# Nanobody substitutions against a glutaredoxin

The nanobody covered a patch of a Pseudomonadota glutaredoxin made up of one face of the N-terminal helix, a neighbouring strand and the loops around them. Leucines and valines gave this surface a hydrophobic middle, bordered by amides and charged side chains. All structures and outcomes here were computed, and no statement about binding rests on an experiment.

Target sequence: MEDLKQQMQDLVTLNPVVLFMKGTKSFPTCGFSGRAAQILKACGVNFVDVNVLADPEIVPVLRDFANWPTIPVLYINGEFIGGADIMTEMYQNGELQQKLAGLTRAVA

Starting nanobody (VHH): EVQLVESGGGLVQAGGSLGLSCSASGLSFRFYTNGWYRQAPGKQREFVARIERDGSTKYADTVKGRFTISRDNAKNTVYLQMNSLKPEDTAVYYCSSSLEGSGEYWGQGTLVTVSS

Backbone model:
């Protein structure tokens, strides 16, 4: 039996793009989470969404796991990236697209 | 590496019951949609039951009322309780795990034979 922190580590290791968010990518329940999901969709990548509201244990554990106080939280290839504001800045300057480019073009 | 392993298959008389289990390594069922599918000899694989990330369930019409899917996130195990079994339930049963934005994962299958 693995604790929730280990389950989060396994998830971000197995899946190249993981977004922890309020709601789902189809039905965000928070404007910050909605923006984060929209940015990833605009980048054309598949990503795994985790609705942190589905289980009350998720938020406290995620704050400790990511060492980050707010939702959403983005991971790419197991690396903590940031929340909605960081994603917005990286999207506007092209850095996010560069980090995701290898994932969308892995099959050439 | 992700591995899903089914267990609990076997021979059972019509009208009987059988419980299937699916355990995973490298993947935590808590974050995924999990399901059971079956394939009878000479037929295409067909949907049996699904449990969503939020715990909601769906069943094929042919098993509704007789089969129950459940999940134990602490044990990382998905179950299929099969009651009132019929010969037409004879098949290899596969567990699956999937999530939009991820891949699909399948076990090797466990054979269930229902004799009359």
């Amino acid at each position: 039996m693995e604790d929730l922190k280990q389950q989060m580590q396994d998830l971000v290791t197995l899946n190249p793009v993981v977004l922890f968010m309020k709601g789902t990518k189809s039905f965000p329940t928070c404007g910050f989470s909605g923006r984060a999901a929209q940015i990833l969709k605009a980048c054309g990548v598949n990503f795994v969404d985790v609705n942190v509201l589905a289980d009350p244990e998720i938020v406290p554990v995620l704050r400790d796991f990511a060492n980050w106080p707010t939702i959403p939280v983005l991971y790419i290839n197991g690396e903590f990236i940031g929340g909605a504001d960081i994603m917005t800045e990286m999207y506007q300057n092209g850095e996010l697209q560069q980090k995701l480019a290898g994932l969308t073009r892995a099959v050439a | 590496e992700v591995q899903l392993v089914e267990s609990g298959g076997g021979l059972v008389q019509a009208g009987g019951s059988l419980g299937l289990s699916c355990s995973a390594s490298g993947l935590s069922f808590r974050f995924y949609t999990n399901g059971w599918y079956r394939q009878a000899p000479g037929k295409q694989r067909e949907f049996v039951a699904r449990i969503e990330r939020d715990g909601s369930t769906k069943y094929a019409d042919t098993v509704k009322g007789r089969f129950t899917i459940s999940r134990d996130n602490a044990k990382n195990t998905v179950y299929l309780q099969m009651n009132s079994l019929k010969p037409e339930d004879t098949a290899v049963y596969y567990c699956s795990s999937s999530l939009e934005g991820s891949g699909e994962y399948w076990g090797q299958g466990t054979l269930v034979t229902v004799s009359s």

Residues are numbered sequentially along each chain, without an antibody numbering scheme. At the start, the binder's CDR1 lay along the target's helix, CDR2 reached the target's D49, and CDR3 met the target's N15, K25 and V48. Every substitution was in the binder, and each design was built on and compared with the current lead, the best design up to that point.

## 1. S28G

S28, in CDR1, rested against the target's Q7. With glycine there, the design ranked better and became the current lead.

G28 only grazed the target's Q7, D10 and L11, but the backbone of binder residues F29 and R30 now hydrogen-bonded to Q7, and R30 gained a salt bridge to the target's E57. The binder gave up L27's packing on target L14, R30's earlier bond to Q7 and R53's bond to the backbone of target D49. Removing the serine side chain may have let the loop settle differently against the helix.

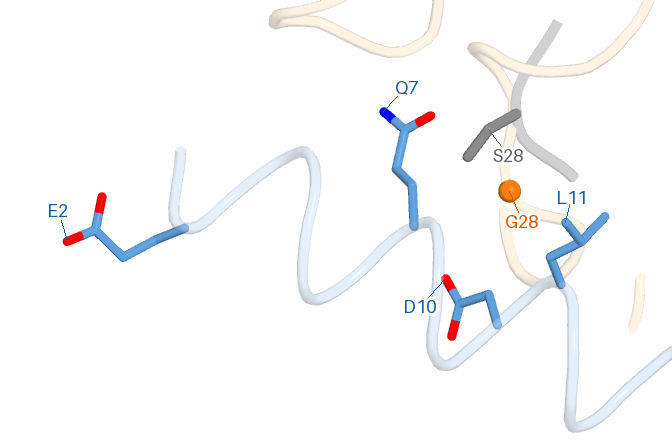
S28G near target E2, Q7, D10 and L11, with the old side chain in gray, the new one in orange and target residues in blue. The close-ups each come from a single predicted structure, whose polar contacts are dashed; some don't hold up in repeat predictions, and the text doesn't count them.

## 2. S102N

In CDR3, S102 hydrogen-bonded to the target's N15. The asparagine version ranked worse.

N102 bonded to the target's N46 instead and packed on its V48, while the binder's Y105 lost contact with target L14. The new contacts apparently did not make up for those surrendered along the helix.

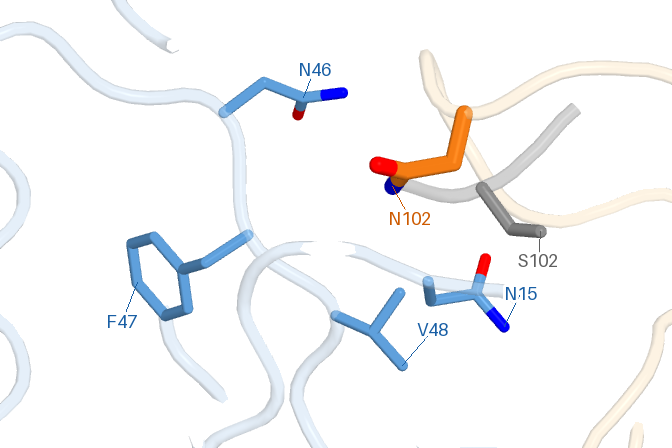
S102N with target N15, N46, F47 and V48.

## 3. R53L

In the current lead, R53 of CDR2 only brushed the target's V50, D55 and I58. Replacing it with leucine left the ranking about the same.

L53 made no stable contact with the target. The arginine probably contributed little in this pose, so there was little to lose.

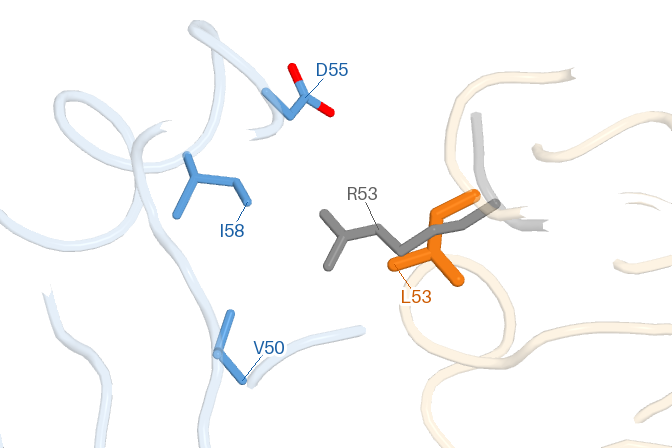
R53L with target V50, D55 and I58.

## 4. G26R

G26, at the start of CDR1, lay just within reach of the target's D10 and L14. Arginine here ranked better and was carried forward.

R26 itself still touched those residues only lightly. Elsewhere, the binder's R53 regained its salt bridge and backbone hydrogen bond to target D49, while the F29 and R30 backbone bonds to target Q7 and the bridge to target E57 disappeared. A positive charge near D10 plausibly helped, though the effect could have been indirect.

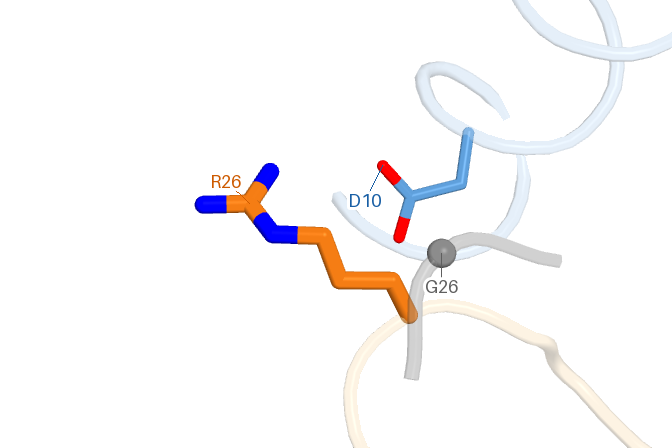
G26R beside target D10.

## 5. Y32H + E100Y

Y32 in CDR1 packed on the target's L11 and hydrogen-bonded to its N15, while E100 in CDR3 skimmed the target's K25 and F47. Changing both gave a design that ranked far worse.

The complex could not be modelled with confidence. Histidine may have been too short to do both of tyrosine's jobs, and E100Y removed a negative charge near a lysine, but the two effects could not be separated.

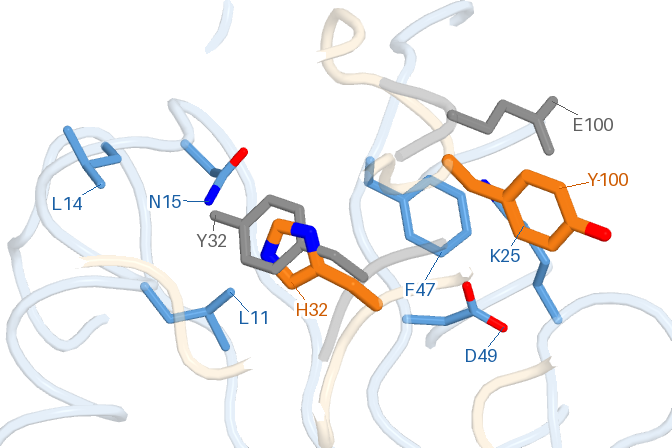
Y32H + E100Y with target L11, L14, N15, K25, F47 and D49.

## 6. F31Y

The ring of F31, in CDR1, sat among the target's L4, Q7, L11 and V50. With tyrosine in its place, the design ranked far worse.

No reliable pose emerged. Tyrosine differs by just a hydroxyl, which suggested that this largely hydrophobic pocket lacked either room or a hydrogen-bonding partner for it.

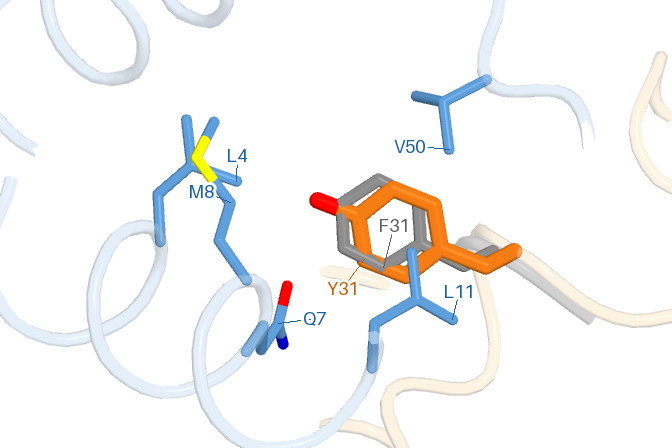
F31Y with target L4, Q7, M8, L11 and V50.

## 7. Y32V

Valine alone replaced Y32, the CDR1 residue spanning the target's L11 and N15. The result ranked far worse than the current lead.

V32 held no lasting contact. The binder's L99 now packed on target L11 and R26 on target L14, while V2 came off L14 and F31 off target L4. Valine is short and has no polar tip, so it probably could neither cover the leucine nor reach the asparagine.

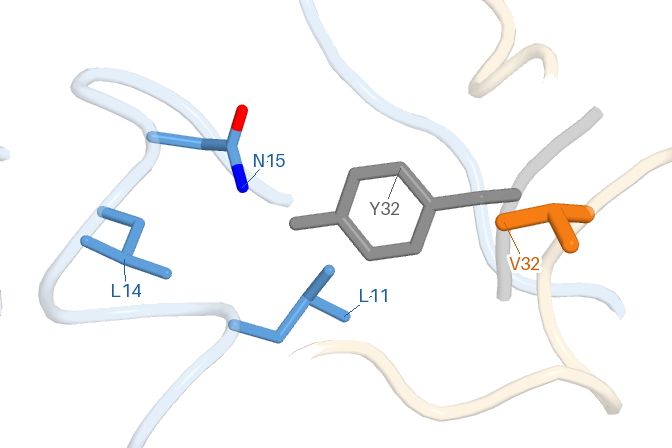
Y32V with target L11, L14 and N15.

## 8. G28S + R30P

In CDR1, G28 grazed the target's Q7, whereas R30 packed on the target's L4, hydrogen-bonded to Q7 and formed a salt bridge with its D55. Serine and proline at these positions ranked far worse.

The binder's placement became uncertain. Proline cannot supply arginine's polar contacts and constrains the backbone, making it a likely cause. However, serine had already ranked below glycine at position 28, and R30P was not tried alone.

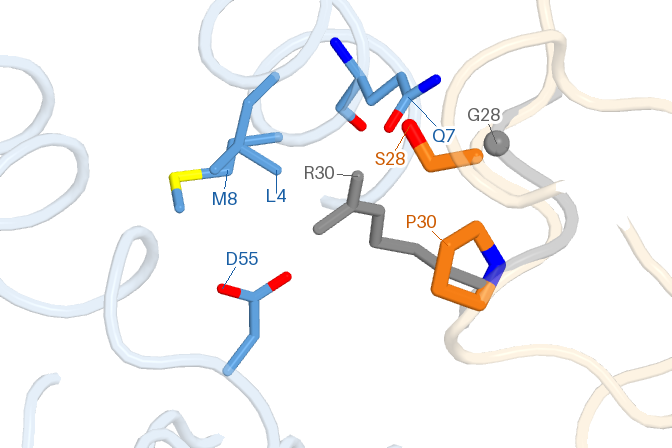
G28S + R30P laid onto the earlier design's pose, with target L4, Q7, M8 and D55.

## 9. G101D

G101 of CDR3 made only glancing contact with the target's N46. Aspartate ranked about level with it, and the current lead stayed in place.

D101 formed a salt bridge with the target's K25 and packed on N46. The gain may have been offset by the cost of desolvating a carboxylate or losing glycine's flexibility.

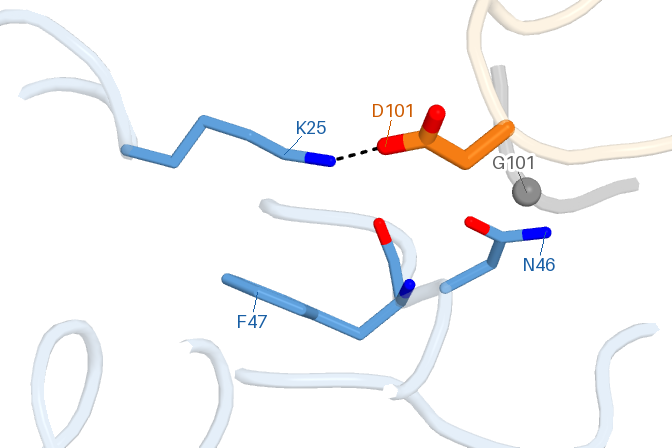
G101D with target K25, N46 and F47.

## 10. F31L + Y32P

Together, the CDR1 aromatics F31 and Y32 covered the target's L4, Q7, L11 and V50, with Y32 also bonding to target N15. Exchanging them for leucine and proline ranked far worse.

The prediction gave no dependable arrangement of the complex. Losing both rings likely left the hydrophobic patch poorly covered, and proline may have distorted the loop. Neither substitution was isolated.

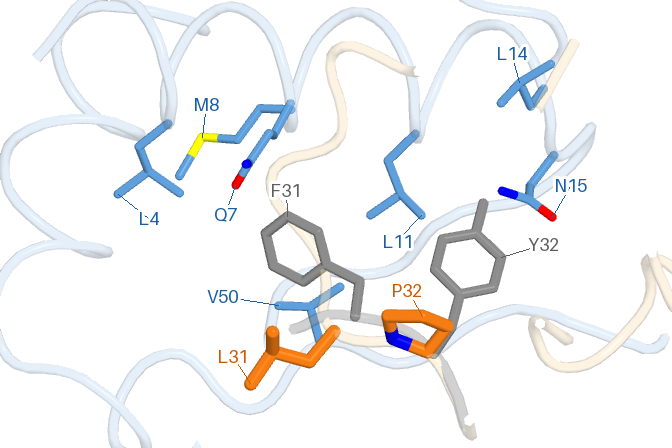
F31L + Y32P laid onto the earlier design's pose, with target L4, Q7, M8, L11, L14, N15 and V50.

## 11. R26Q + Y32H

R26 lightly touched the target's D10 and L14, and Y32 engaged its L11 and N15. This pair of CDR1 substitutions ranked far worse.

Again there was no trustworthy pose. Y32H was shared with design 5, pointing to the loss of tyrosine, although removing the charge at position 26 may also have mattered.

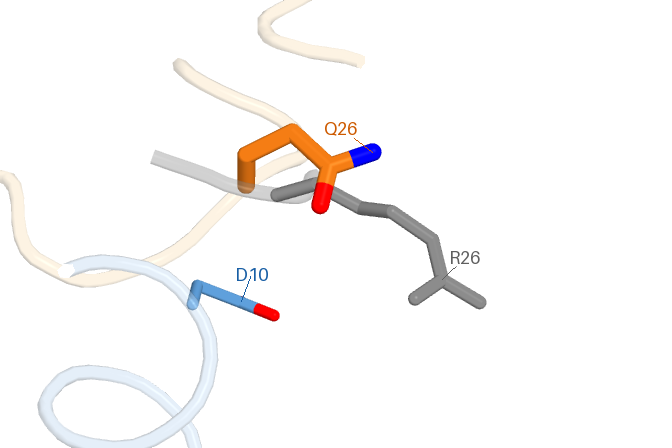
R26Q laid onto the earlier design's pose, beside target D10.

## 12. L99D

L99 in CDR3 lay against the target's strand at V48. An aspartate there ranked worse.

D99 still packed on V48, so the chemistry of the contact was the likely problem. A carboxylate pressed against valine loses water without gaining a polar partner.

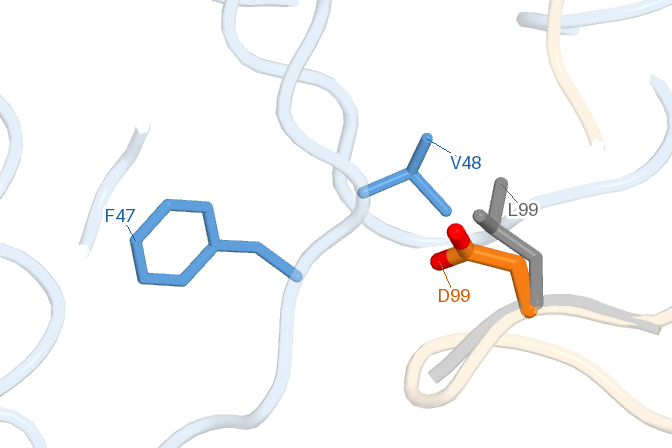
L99D with target F47 and V48.

## 13. E52D + G103A

Neither E52 in CDR2 nor G103 in CDR3 had a persistent contact with the target. The double substitution ranked better and took over as the current lead.

D52 stayed clear of the target, A103 just reached the target's N15, and the binder's S102 lost its hydrogen bond to N15. These contacts did not explain the improvement, and neither substitution could be credited individually.

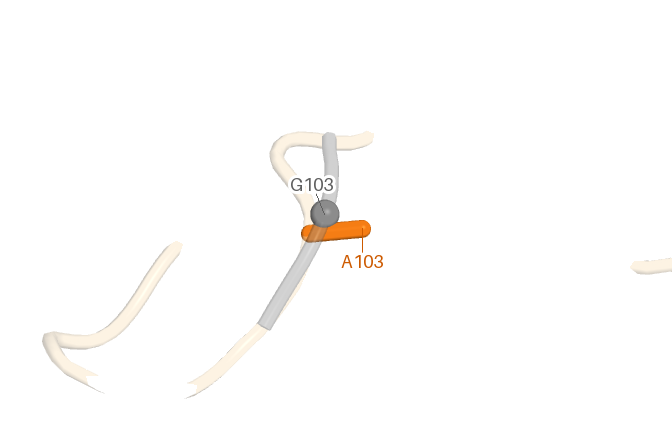
G103A, with no target residue close enough to be drawn.

## 14. G101D

Aspartate was tried at CDR3 position 101 in the new lead, where glycine skirted the target's N15, N46, F47 and V48. This time it ranked worse.

D101 packed on N46 without bridging to the target's K25, and the binder's E100 lost the salt bridge it had by then formed with that lysine. The binder's R26 gained a bridge to target D10, and S102 bonded to N15 again. Unlike in design 9, the added charge had no partner and may have disturbed its acidic neighbour.

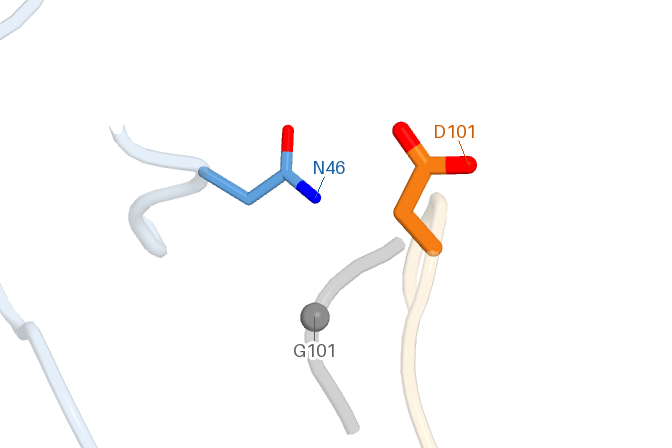
G101D beside target N46, with the old binder laid onto the new pose.

## 15. Y32K

Y32 in CDR1 still lay on the target's L11 and bonded to its N15. Lysine in this position ranked far worse.

The binder could not be placed convincingly. Lysine has length and can donate hydrogen bonds, but a flexible, charged chain was probably a poor stand-in for a flat ring against leucine.

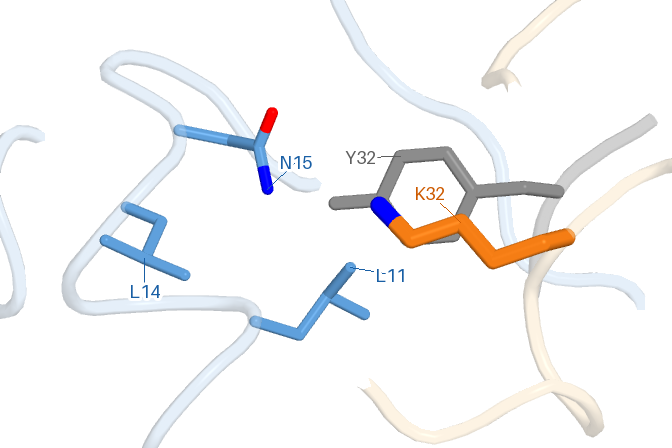
Y32K with target L11, L14 and N15.

## 16. Y32V

Valine was retried in place of Y32, removing the ring and hydroxyl that met the target's L11 and N15. As in design 7, it ranked far worse.

This time even the pose was unresolved. The repeat in a different lead supported the inference that hydrophobic character alone was not enough here.

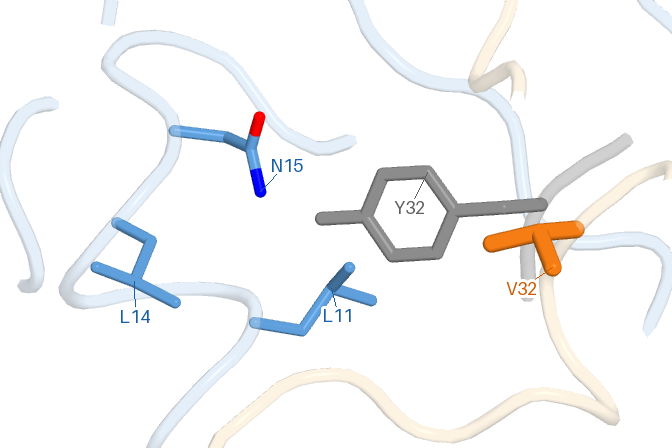
Y32V with target L11, L14 and N15.

## 17. S102Y

By now, S102 in CDR3 only brushed the target's N15 and V48. Tyrosine made no real difference to the ranking and was not kept.

The pose shifted, and Y102 packed on the target's N15, P16, N46, F47 and V48, with hydrogen bonds to the backbone of target V17 and N46. The binder's E100 lost its salt bridge to target K25. That loss and the shift may have cancelled the benefit of a broader footprint.

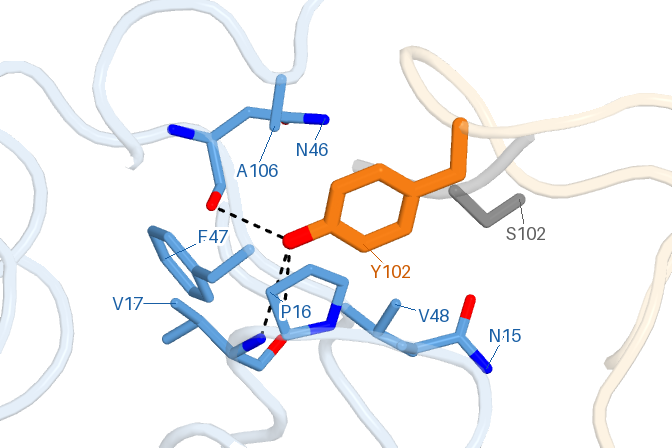
S102Y with target N15, P16, V17, N46, F47, V48 and A106.

## 18. G28A

G28 in CDR1 made only faint contact with the target's Q7. Alanine ranked better and became the current lead.

A28 packed on Q7, while the binder's F31 lost its contact with target L4. A methyl group may have restored the packing that serine once offered without a hydroxyl to accommodate, though serine and alanine were never compared in the same background.

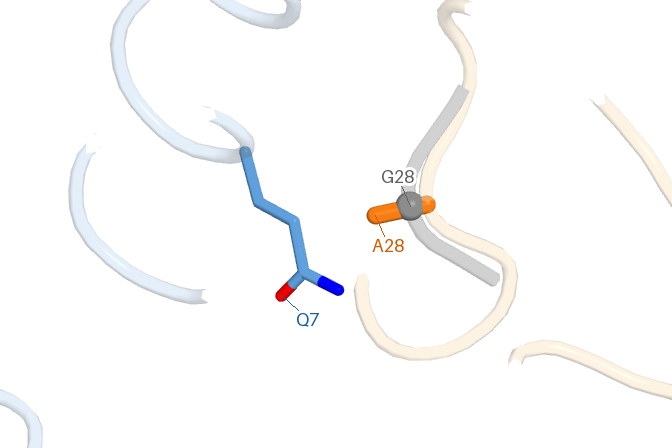
G28A beside target Q7.

## The final design and what the target wants

Design 18 was the best overall. It differed from the start by G26R + S28A + E52D + G103A, ranked far better, and had a confidently predicted interface.

Final sequence: EVQLVESGGGLVQAGGSLGLSCSASRLAFRFYTNGWYRQAPGKQREFVARIDRDGSTKYADTVKGRFTISRDNAKNTVYLQMNSLKPEDTAVYYCSSSLEGSAEYWGQGTLVTVSS

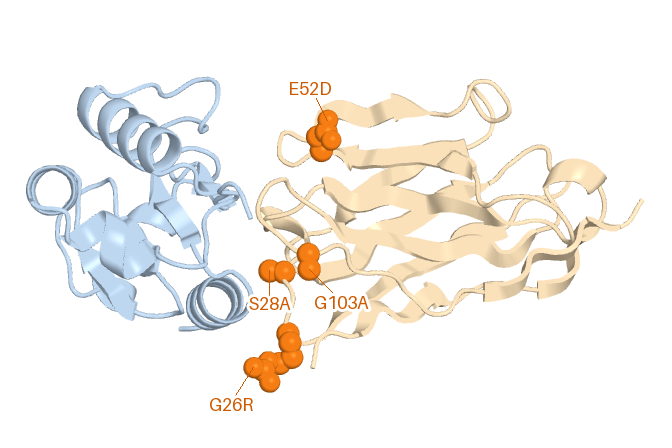
The final complex, with the target in pale blue, the binder in pale orange and side chains that differ from the start as orange spheres.

The predictions favored a CDR1 built around F31 and Y32: a plain aromatic ring against the target's Q7, L11 and V50, and a tyrosine covering its L11 while bonding to its N15. Every design that altered either ranked far worse. They also favored a small nonpolar residue at binder position 28 and leucine over aspartate at 99, facing target V48. The framework's V2 added packing on target L14.

Around this core, the final model paired complementary charges: binder R26 with target D10, R30 with D55, R53 with D49 and E100 with K25. Support for these was uneven, since R30 and E100 were changed only alongside other residues, and R53 was replaceable in a pose where it was hardly engaged.

The predictions argued against a hydroxyl on the ring at binder position 31, losing the tyrosine at 32, and adding acidic residues to CDR3 without a partner. New contacts from positions 101 and 102 brought no predicted gain, so preserving the CDR1 fit appeared more useful than enlarging the interface.